Side-chain changes in a minibinder against a chemotaxis protein methyltransferase

The target is a chemotaxis protein methyltransferase from Pseudomonadota, or possibly one domain of it.

Target sequence: MTDLSLSNREFQQFRGMIHEIAGIAMSEAKRQLIAGRLNKRLRHFGLGSYGDYYQLLMKDKEELQIAVDLLTTNETYFFREPKHFEFLREKLGTELRSGSGPLRIWSAACSSGEEPYTLALLLADAVASRPWEILASDISTRILDKARAGLYPLEDAEGIPGNLRQRFCLRGTGSNEGLFTLDPALKRRVQFRQINLNNTLPDVGVFDVIFLRNVMIYFDADTKRQVVQRLCARLRPGGYFLVSHSESLNGISEELQSVRPSIYRRPHA

Starting binder sequence: MSDSSTIDFDFLERILTATPEELEELKKEFERRLERYKKYGPDEKYPEENSSESMAGFERMKKYLEKRLEELKKQ

Modelled complex:
């Protein structure tokens, strides 16, 4: 069994499935990507077609999660879009310096963990006495396992400012040659949870800052509105909502007010 | 490129997940390895000891071990 091709009907089945589950709108250009990412699973089960795999997914919740993981994984890096962290550092010295409880930040599509660990690095450096908490979530259980491990190629540490790298990063040896990680005490400050933003959100409490970066480009407008509405309900009045530099909430949210490009604020009560 | 923050991830993970009994054995293992290194230099069994920062690595591991021992005493 050398090559299986993904038919148009089969592509539409997977397209519909991932849209219903995750809210992701896949274009026709993604056909080869889908086929390539799923091919190993077909071989694992000895299946004769992608349609047979689709039918398996309707009956097997564990395999369904594996398929979702394969279809939702995207790469990121430390200090991606650094002006957001410059902005946050400024607020940590002013409006966020003190408060009635711990500073709470949510990395709502955390991928392999670079974003929430960037936040942990920043908070450990910039926050003197206020307690703080980081929630990091993603739909992919496989990517969350990688995020919890927090092992990265050594060259990726170059994106971390030198003083933070010296204080908080550890270089591996032996079987871990060529890798780095963060100080275990820092890694333990990030709580990782599986959360599907396309569903009713679990009770995660209220946050001072929410990051929803580099994921909205995969949502259609209706999904964007629903996801932003759900997240905004978890944002404290006066709290900040950050999207990527290439993203905008125009036509998506009327409640969140622009503060700077890609940075929004929920109005005070 | 500085490697002043080099550490053995596998040994560190063993320390962080150890029971009190396992941690005592890890302490003995660490102390024997450090003493052998001080007397004979790098051991081929432990390739990471060939780093110019090997003593700094032992000192970092000692700090994690001591912190973990302290944490378990509070339980």
């Amino acid at each position: 069994m050398t090559d299986l091709s993904l038919s148009n009907r089969e592509f539409q089945q997977f397209r519909g499935m991932i849209h219903e589950i995750a809210g992701i709108a896949m274009s026709e250009a993604k056909r080869q990507l889908i086929a390539g990412r799923l091919n190993k699973r077909l071989r694992h089960f000895g299946l004769g077609s992608y349609g047979d795999y689709y039918q398996l997914l309707m009956k097997d919740k564990e395999e369904l999660q594996i398929a979702v993981d394969l279809l939702t994984t995207n790469e990121t890096y430390f200090f991606r879009e650094p002006k957001h962290f410059e902005f946050l550092r400024e607020k940590l010295g002013t409006e966020l310096r003190s408060g009635s409880g711990p500073l709470r930040i949510w990395s709502a599509a955390c991928s392999s963990g670079e974003e929430p660990y960037t936040l942990a690095l920043l908070l450990a450096d910039a926050v003197a006495s206020r307690p703080w908490e980081i929630l990091a979530s993603d739909i992919s259980t496989r990517i969350l396992d990688k995020a919890r491990a927090g092992l990265y190629p050594l060259e990726d540490a170059e994106g971390i400012p030198g003083n933070l790298r010296q204080r908080f990063c550890l270089r591996g040896t032996g079987s871990n040659e060529g890798l780095f990680t963060l100080d275990p005490a820092l890694k333990r400050r990030v709580q990782f949870r599986q959360i599907n933003l396309n569903n009713t959100l679990p009770d995660v409490g209220v946050f001072d800052v929410i990051f929803l970066r580099n994921v909205m480009i995969y949502f259609d407008a209706d999904t964007k509105r629903q996801v932003v509405q759900r997240l905004c309900a978890r944002l404290r009045p006066g709290g900040y909502f950050l999207v990527s530099h290439s993203e905008s909430l125009n036509g998506i949210s009327e409640e969140l007010q622009s503060v700077r490009p890609s940075i929004y604020r929920r109005p005070h009560a | 490129m500085s490697d002043s923050s080099t550490i053995d991830f596998d040994f560190l993970e063993r320390i962080l997940t150890a029971t009190p009994e396992e941690l005592e054995e890890l302490k003995k293992e660490f102390e024997r390895r450090l003493e052998r290194y001080k007397k004979y230099g790098p051991d081929e069994k432990y390739p990471e000891e060939n780093s110019s920062e090997s003593m700094a690595g032992f000192e970092r591991m000692k700090k994690y071990l001591e912190k973990r021992l302290e944490e378990l005493k509070k339980q």

All structures and outcomes described here are computed predictions, and none has been measured experimentally.

The first candidate makes two changes to the starting design, which is the initial reference: p.Thr6Trp and p.Ile7Tyr, both in the binder's N-terminal loop. Thr6 rests against target Thr173, while Ile7 lies on target Leu170 and shares a backbone hydrogen bond with target Arg171. The pair is predicted to be strongly deleterious and is dropped. No reliable bound arrangement emerges. Two bulky aromatic groups may not fit where the backbones run so close together, although neither change can be blamed individually.

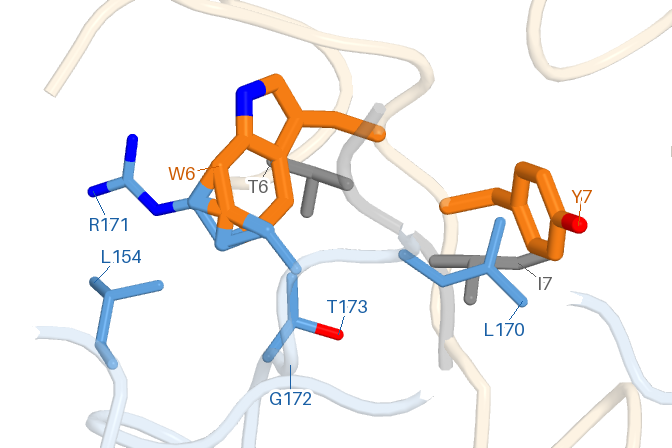
The p.Thr6Trp and p.Ile7Tyr changes, with old side chains in gray, new ones in orange and target residues, including Leu170, Arg171 and Thr173, in blue. The close-ups each come from a single predicted structure, whose polar contacts are dashed; the description keeps to bonds found in a majority of the models.

The change p.Glu48Val alters a binder loop residue that also touches target Thr173. This candidate is predicted to bind better and becomes the reference. Val48 has no persistent partner on the target. Elsewhere, binder Ser4 comes to lie against target Arg171, and binder Asp10 loses its hydrogen bonds to target Ser175 and Asn176. These mixed shifts do not readily explain the gain.

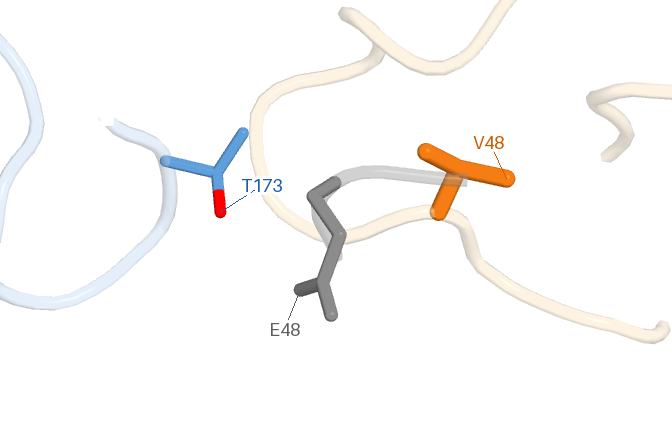
The p.Glu48Val change, shown with target Thr173.

In the binder's first helix, p.Phe9Pro replaces a ring that sits among target Leu151, Leu170, Arg171, Gly172, Asn176, Phe180 and Thr181. It is predicted to destabilize the complex greatly, and the reference stands. The binder can no longer be placed on the target with confidence. Proline probably leaves much of this pocket empty, and it may also disturb the local backbone.

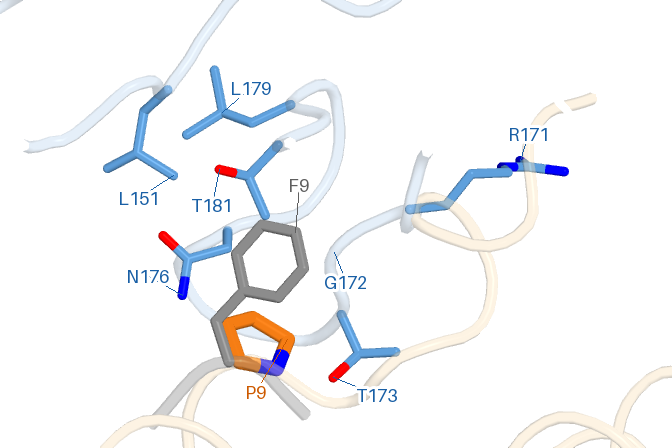
The p.Phe9Pro variant laid onto the reference pose, with target residues including Leu151, Arg171 and Thr181.

Further along that helix, p.Leu16Arg changes a leucine in contact with target Pro184. Much worse binding is predicted, so Leu16 stays. The modelled position of the binder is too uncertain to assign contacts to Arg16. A proline ring offers a nonpolar surface, which plausibly suits leucine better than a long, charged side chain.

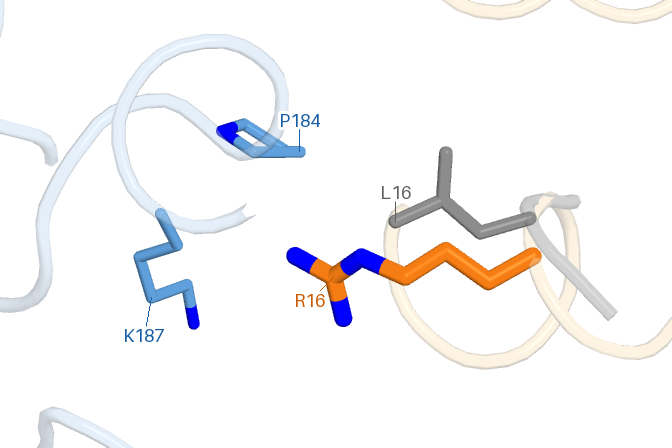
The p.Leu16Arg variant superimposed on the reference pose, beside target Pro184 and Lys187.

With p.Phe9Tyr, a hydroxyl is added to the binder ring lodged among target Leu151, Leu170, Phe180 and their neighbours. The change is predicted to be highly deleterious and is not kept. Despite the similarity of the two residues, no well-defined complex is obtained. The pocket may lack either room for the hydroxyl or a hydrogen-bond partner to offset the cost of burying it.

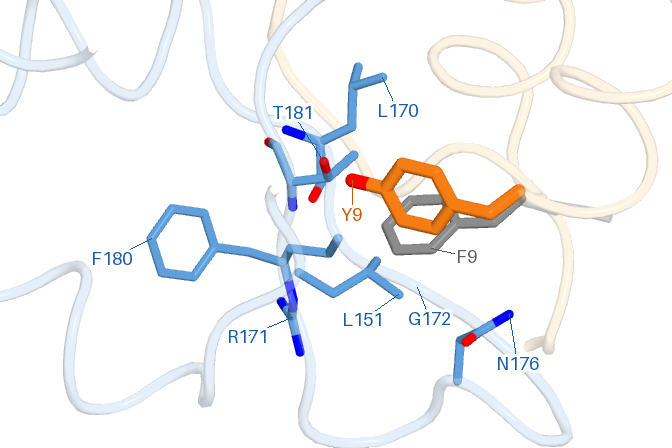
The p.Phe9Tyr variant on the reference pose, with target residues including Leu151, Leu170 and Phe180.

The next candidate carries p.Leu12Lys, about a helical turn from binder Leu16, at a position that likewise leans on target Pro184. It is predicted to bind far worse than the reference and is set aside. Its placement is unresolved, but a likely explanation is that lysine brings a charge into a nonpolar contact, where shedding water is costly.

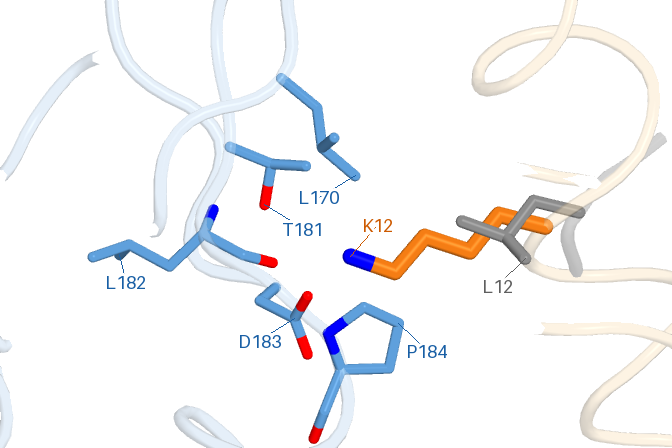
The p.Leu12Lys variant overlaid on the reference pose, near target Leu170, Asp183 and Pro184.

Two changes are then combined, p.Asp10Leu in the first helix and p.Arg60Asn in the third. In the reference, Asp10 only grazes target Ser175 and Asn176. Arg60 hydrogen-bonds to the target backbone at Gln166 and Arg167, lies against target Leu170 and forms a salt bridge with target Asp183. The combination is predicted to destabilize the complex and is discarded. Leu10 remains as marginal as the aspartate, while Asn60 makes no lasting contact. The binder's N-terminal loop also shifts, with Asp3 moving its salt bridge from target Arg165 to Arg171 and Ser4 losing contacts with both. Loss of the arginine's reach and charge is a plausible cause, though the two changes are not tested separately.

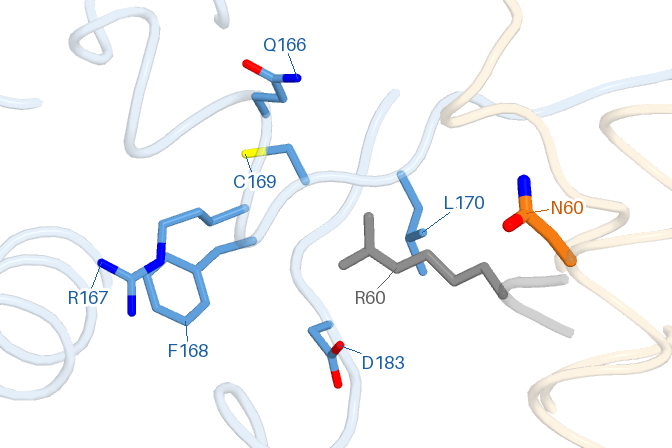
The p.Arg60Asn change, with target residues including Gln166, Arg167, Leu170 and Asp183.

Back in the N-terminal loop, p.Ser5Pro replaces a serine whose backbone hydrogen-bonds to that of target Arg171. The change is predicted to be beneficial and joins Val48 in the reference. Pro5 keeps the backbone bond and adds contact with target Leu170, and binder Ile7 gains a backbone hydrogen bond to target Thr173. The added nonpolar contact may account for the improvement, perhaps helped by a stiffer loop.

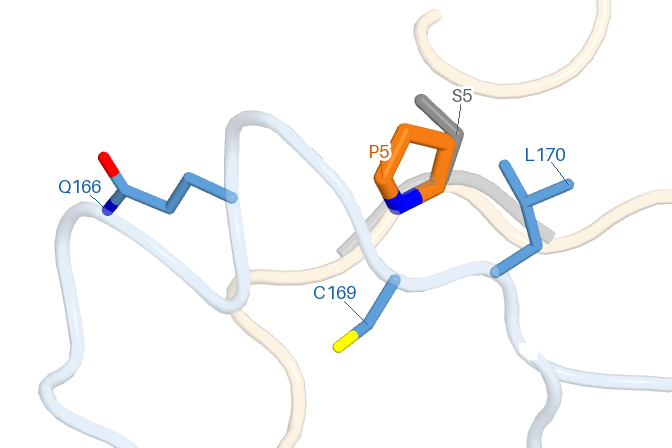
The p.Ser5Pro change beside target Gln166, Cys169 and Leu170.

In the third helix, p.Tyr64Ala changes a tyrosine that lies against target Leu170, Asp183 and Pro184 and hydrogen-bonds to that aspartate. The candidate is predicted to bind worse, and Tyr64 is retained. Ala64 makes no sustained contact with the target. The bond from binder Ile7 to target Thr173 disappears, as do those from binder Arg60 to the target backbone. The tyrosine therefore seems both to cover its own patch and to steady other parts of the interface.

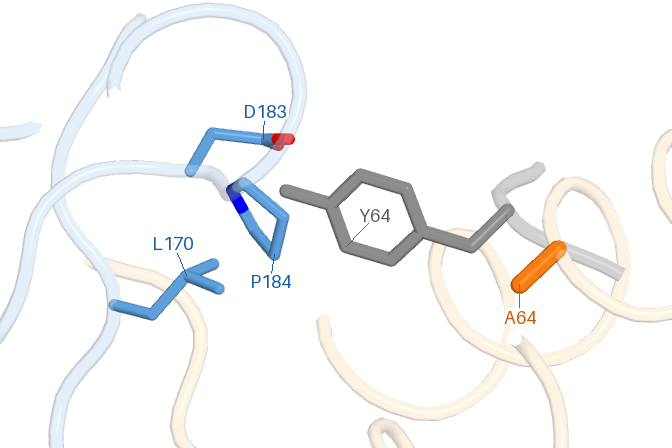
The p.Tyr64Ala change, with target Leu170, Asp183 and Pro184.

Another candidate pairs p.Glu49Asn with p.Tyr64Arg. Glu49 is a binder loop residue with no regular target partner, whereas Tyr64 spans target Leu170, Asp183 and Pro184. A large destabilization of the complex is predicted, and neither change is adopted. Asn49 likewise finds no partner. Arg64 forms a salt bridge with target Asp183 but does not reproduce the ring's packing. Binder Pro5 also leaves target Leu170, and binder Arg60 loses its bonds to the target backbone. The new charge pair appears to be poor compensation, although this candidate alone cannot exclude an effect of Asn49.

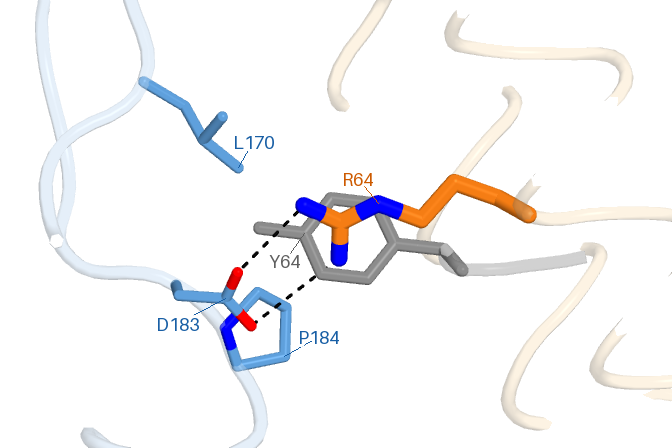
The p.Tyr64Arg change beside target Leu170, Asp183 and Pro184.

The change p.Leu12Thr puts a smaller, uncharged residue in place of a binder leucine that touches target Pro184. It is predicted to be severely deleterious, leaving the reference as it is. No dependable binding mode is found. Charge alone cannot explain both this result and that of lysine, so the shared cause is more likely the loss of leucine's nonpolar bulk. Threonine is also less suited to a helix.

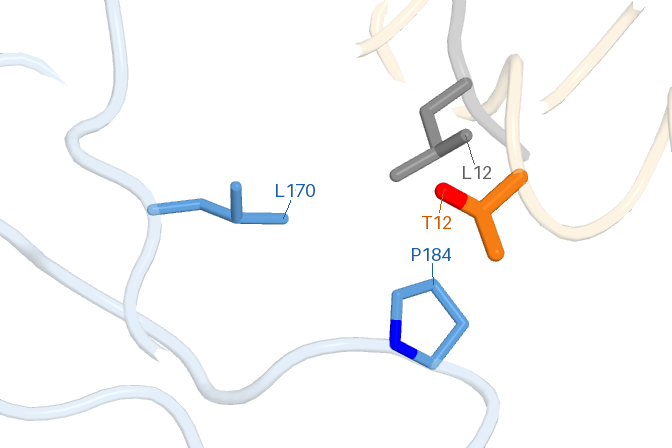
The p.Leu12Thr variant laid onto the reference pose, with target Leu170 and Pro184.

Adjacent loop residues of the binder are altered by p.Ser4Met and p.Pro5Ile. Ser4 hydrogen-bonds to the backbone of target Arg165 and touches target Arg171, while Pro5 contacts target Leu170 and pairs with the Arg171 backbone. Together the changes are predicted to stabilize the complex, and both enter the reference. Met4 settles against target Arg165, Cys169 and Phe180, and Ile5 keeps the backbone bond without the Leu170 contact. Among other adjustments, binder Asp10 regains its hydrogen bond to target Ser175, while binder Ile7 loses its bond to target Thr173. Methionine may help by reaching a largely nonpolar surface that serine cannot, but its contribution is not separable from that of Ile5.

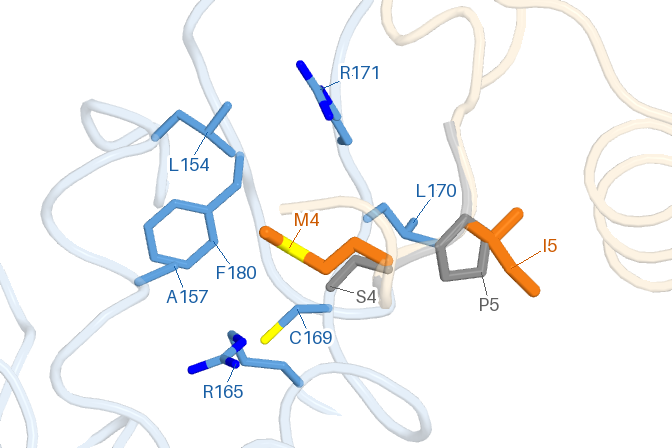
The p.Ser4Met and p.Pro5Ile changes, with target residues including Arg165, Cys169, Arg171 and Phe180.

In the same loop, p.Ile5Glu and p.Ile7Arg replace two isoleucines that both form backbone hydrogen bonds with target Arg171, with Ile7 also covering target Leu170. This candidate is predicted to bind much worse and is not carried forward. It has no trustworthy bound structure. Isoleucine favors an extended backbone and suits a leucine neighbour, so the charged replacements may undermine both the pairing and the packing. Their individual effects remain unknown.

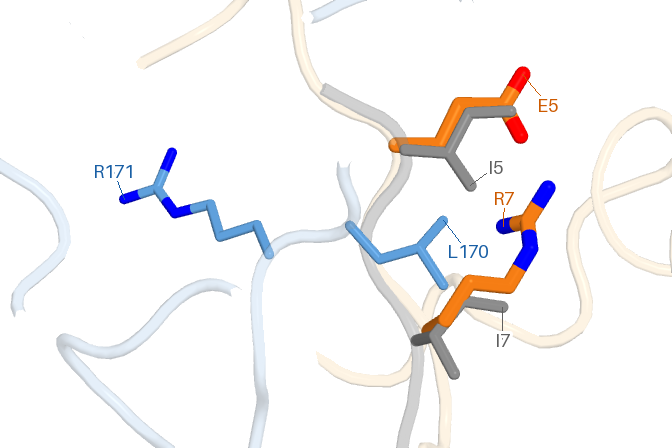
The p.Ile5Glu and p.Ile7Arg changes next to target Leu170 and Arg171.

The change p.Tyr64Arg is next made alone, at the binder tyrosine that contacts target Leu170, Asp183 and Pro184. It is predicted to destabilize the complex markedly, and the reference is kept. Arg64 again forms a salt bridge with target Asp183 in place of the tyrosine's contacts, and binder Asp10 loses its hydrogen bonds to target Ser175 and Asn176. The arginine is thus sufficient for a large predicted loss without Asn49. Taken with the alanine result, this suggests that ring packing matters more here than a complementary charge.

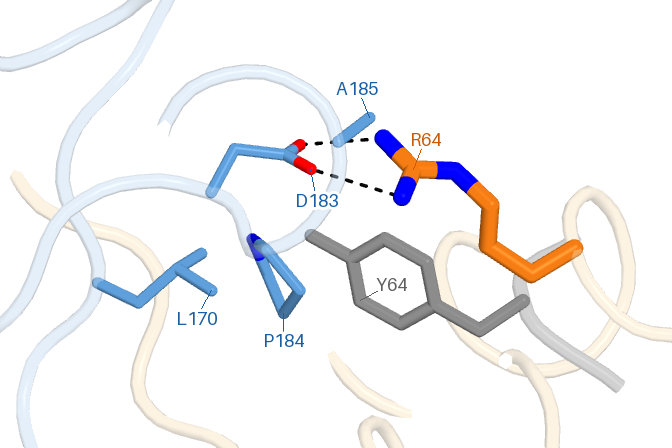
The p.Tyr64Arg change, with target Leu170, Asp183, Pro184 and Ala185.

A further candidate applies p.Phe9Pro to the current reference, in which the binder's ring still occupies the pocket bounded by target Leu151, Leu170, Phe180 and nearby residues. The predicted effect is again strongly deleterious, and Phe9 remains. The binder has no settled position on the target, which suggests that the remodelled N-terminal loop cannot make up for the missing ring.

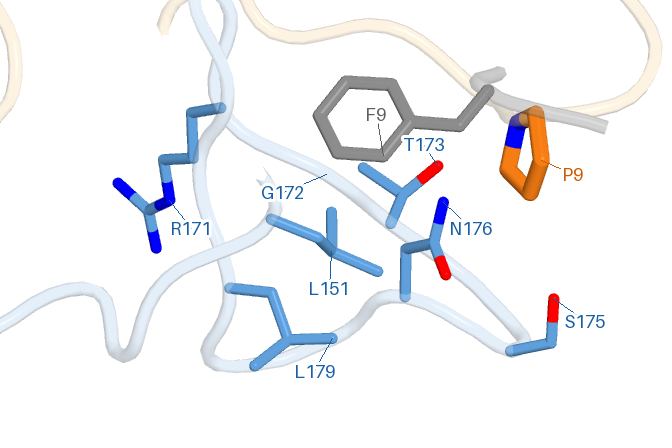
The p.Phe9Pro variant superimposed on the reference pose, with target residues including Leu151, Gly172 and Asn176.

At the same binder position, p.Phe9Glu substitutes an acidic side chain for the ring, whose target neighbours include Arg171 as well as Leu151 and Phe180. Binding is predicted to be far worse, and the change is rejected. No convincing complex forms in the prediction, despite the nearby arginine. As with proline and tyrosine, the simplest reading is that the pocket prefers a wholly nonpolar group of phenylalanine's size.

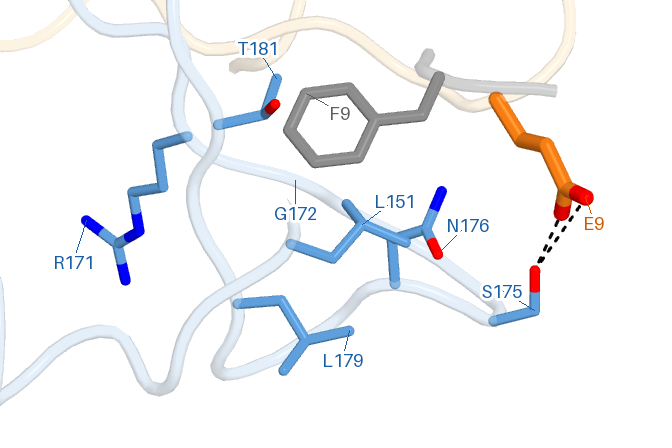
The p.Phe9Glu variant on the reference pose, with target residues including Leu151, Arg171 and Thr181.

The change p.Leu12Glu introduces a carboxylate where the binder's leucine meets target Pro184. It is predicted to destabilize the complex severely, so the reference is unchanged. The bound geometry is too uncertain to interpret. Since positive, negative and neutral polar replacements all fare badly, this position probably depends on hydrophobic packing, whether against the target or within the binder itself.

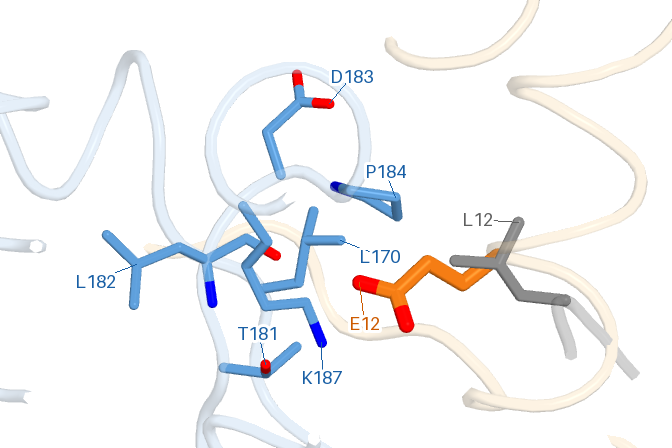
The p.Leu12Glu variant overlaid on the reference pose, near target Leu170, Asp183, Pro184 and Lys187.

The best design overall differs from the start by p.Ser4Met, p.Ser5Ile and p.Glu48Val. It is predicted to bind far better than the starting design, and its interface is modelled with confidence.

Final binder sequence: MSDMITIDFDFLERILTATPEELEELKKEFERRLERYKKYGPDEKYPVENSSESMAGFERMKKYLEKRLEELKKQ

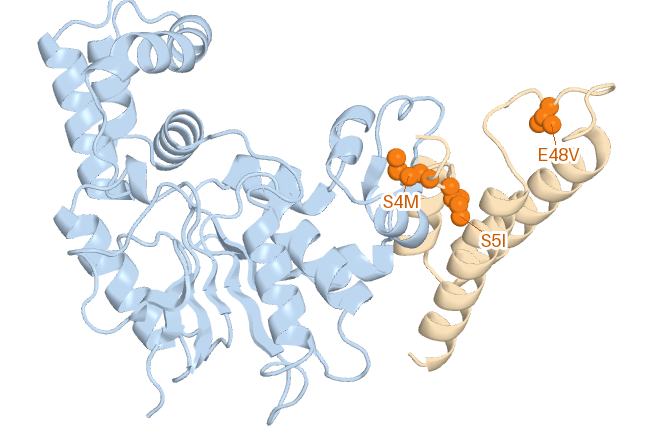
The whole final complex, with the target in pale blue, the binder in pale orange and the side chains that differ from the start as orange spheres.

The predictions favor a binder that covers the target's nonpolar surface around Leu170, Phe180 and Pro184. On the binder, this means phenylalanine at position 9 to fill the pocket, leucines at 12 and 16 against target Pro184, and tyrosine at 64 to combine ring packing with a hydrogen bond to target Asp183. The N-terminal loop does best when positions 5 and 7 pair with the backbone of target Arg171 and carry nonpolar side chains: isoleucine at 7, and at 5 either proline or, better still, isoleucine accompanied by Met4. Valine is preferred to glutamate at binder position 48, for no evident structural reason. The case for binder Arg60 is weaker, since it is only changed alongside Asp10 and is not among the main contacts of the final interface.

The predictions disfavor polar or charged replacements for the binder's leucines at the interface, charges at positions 5 and 7 together, and paired bulky aromatics at 6 and 7. They also argue against trading the Tyr64 ring for a small residue or a salt bridge, and against every tested replacement of Phe9, even one that adds only a hydroxyl.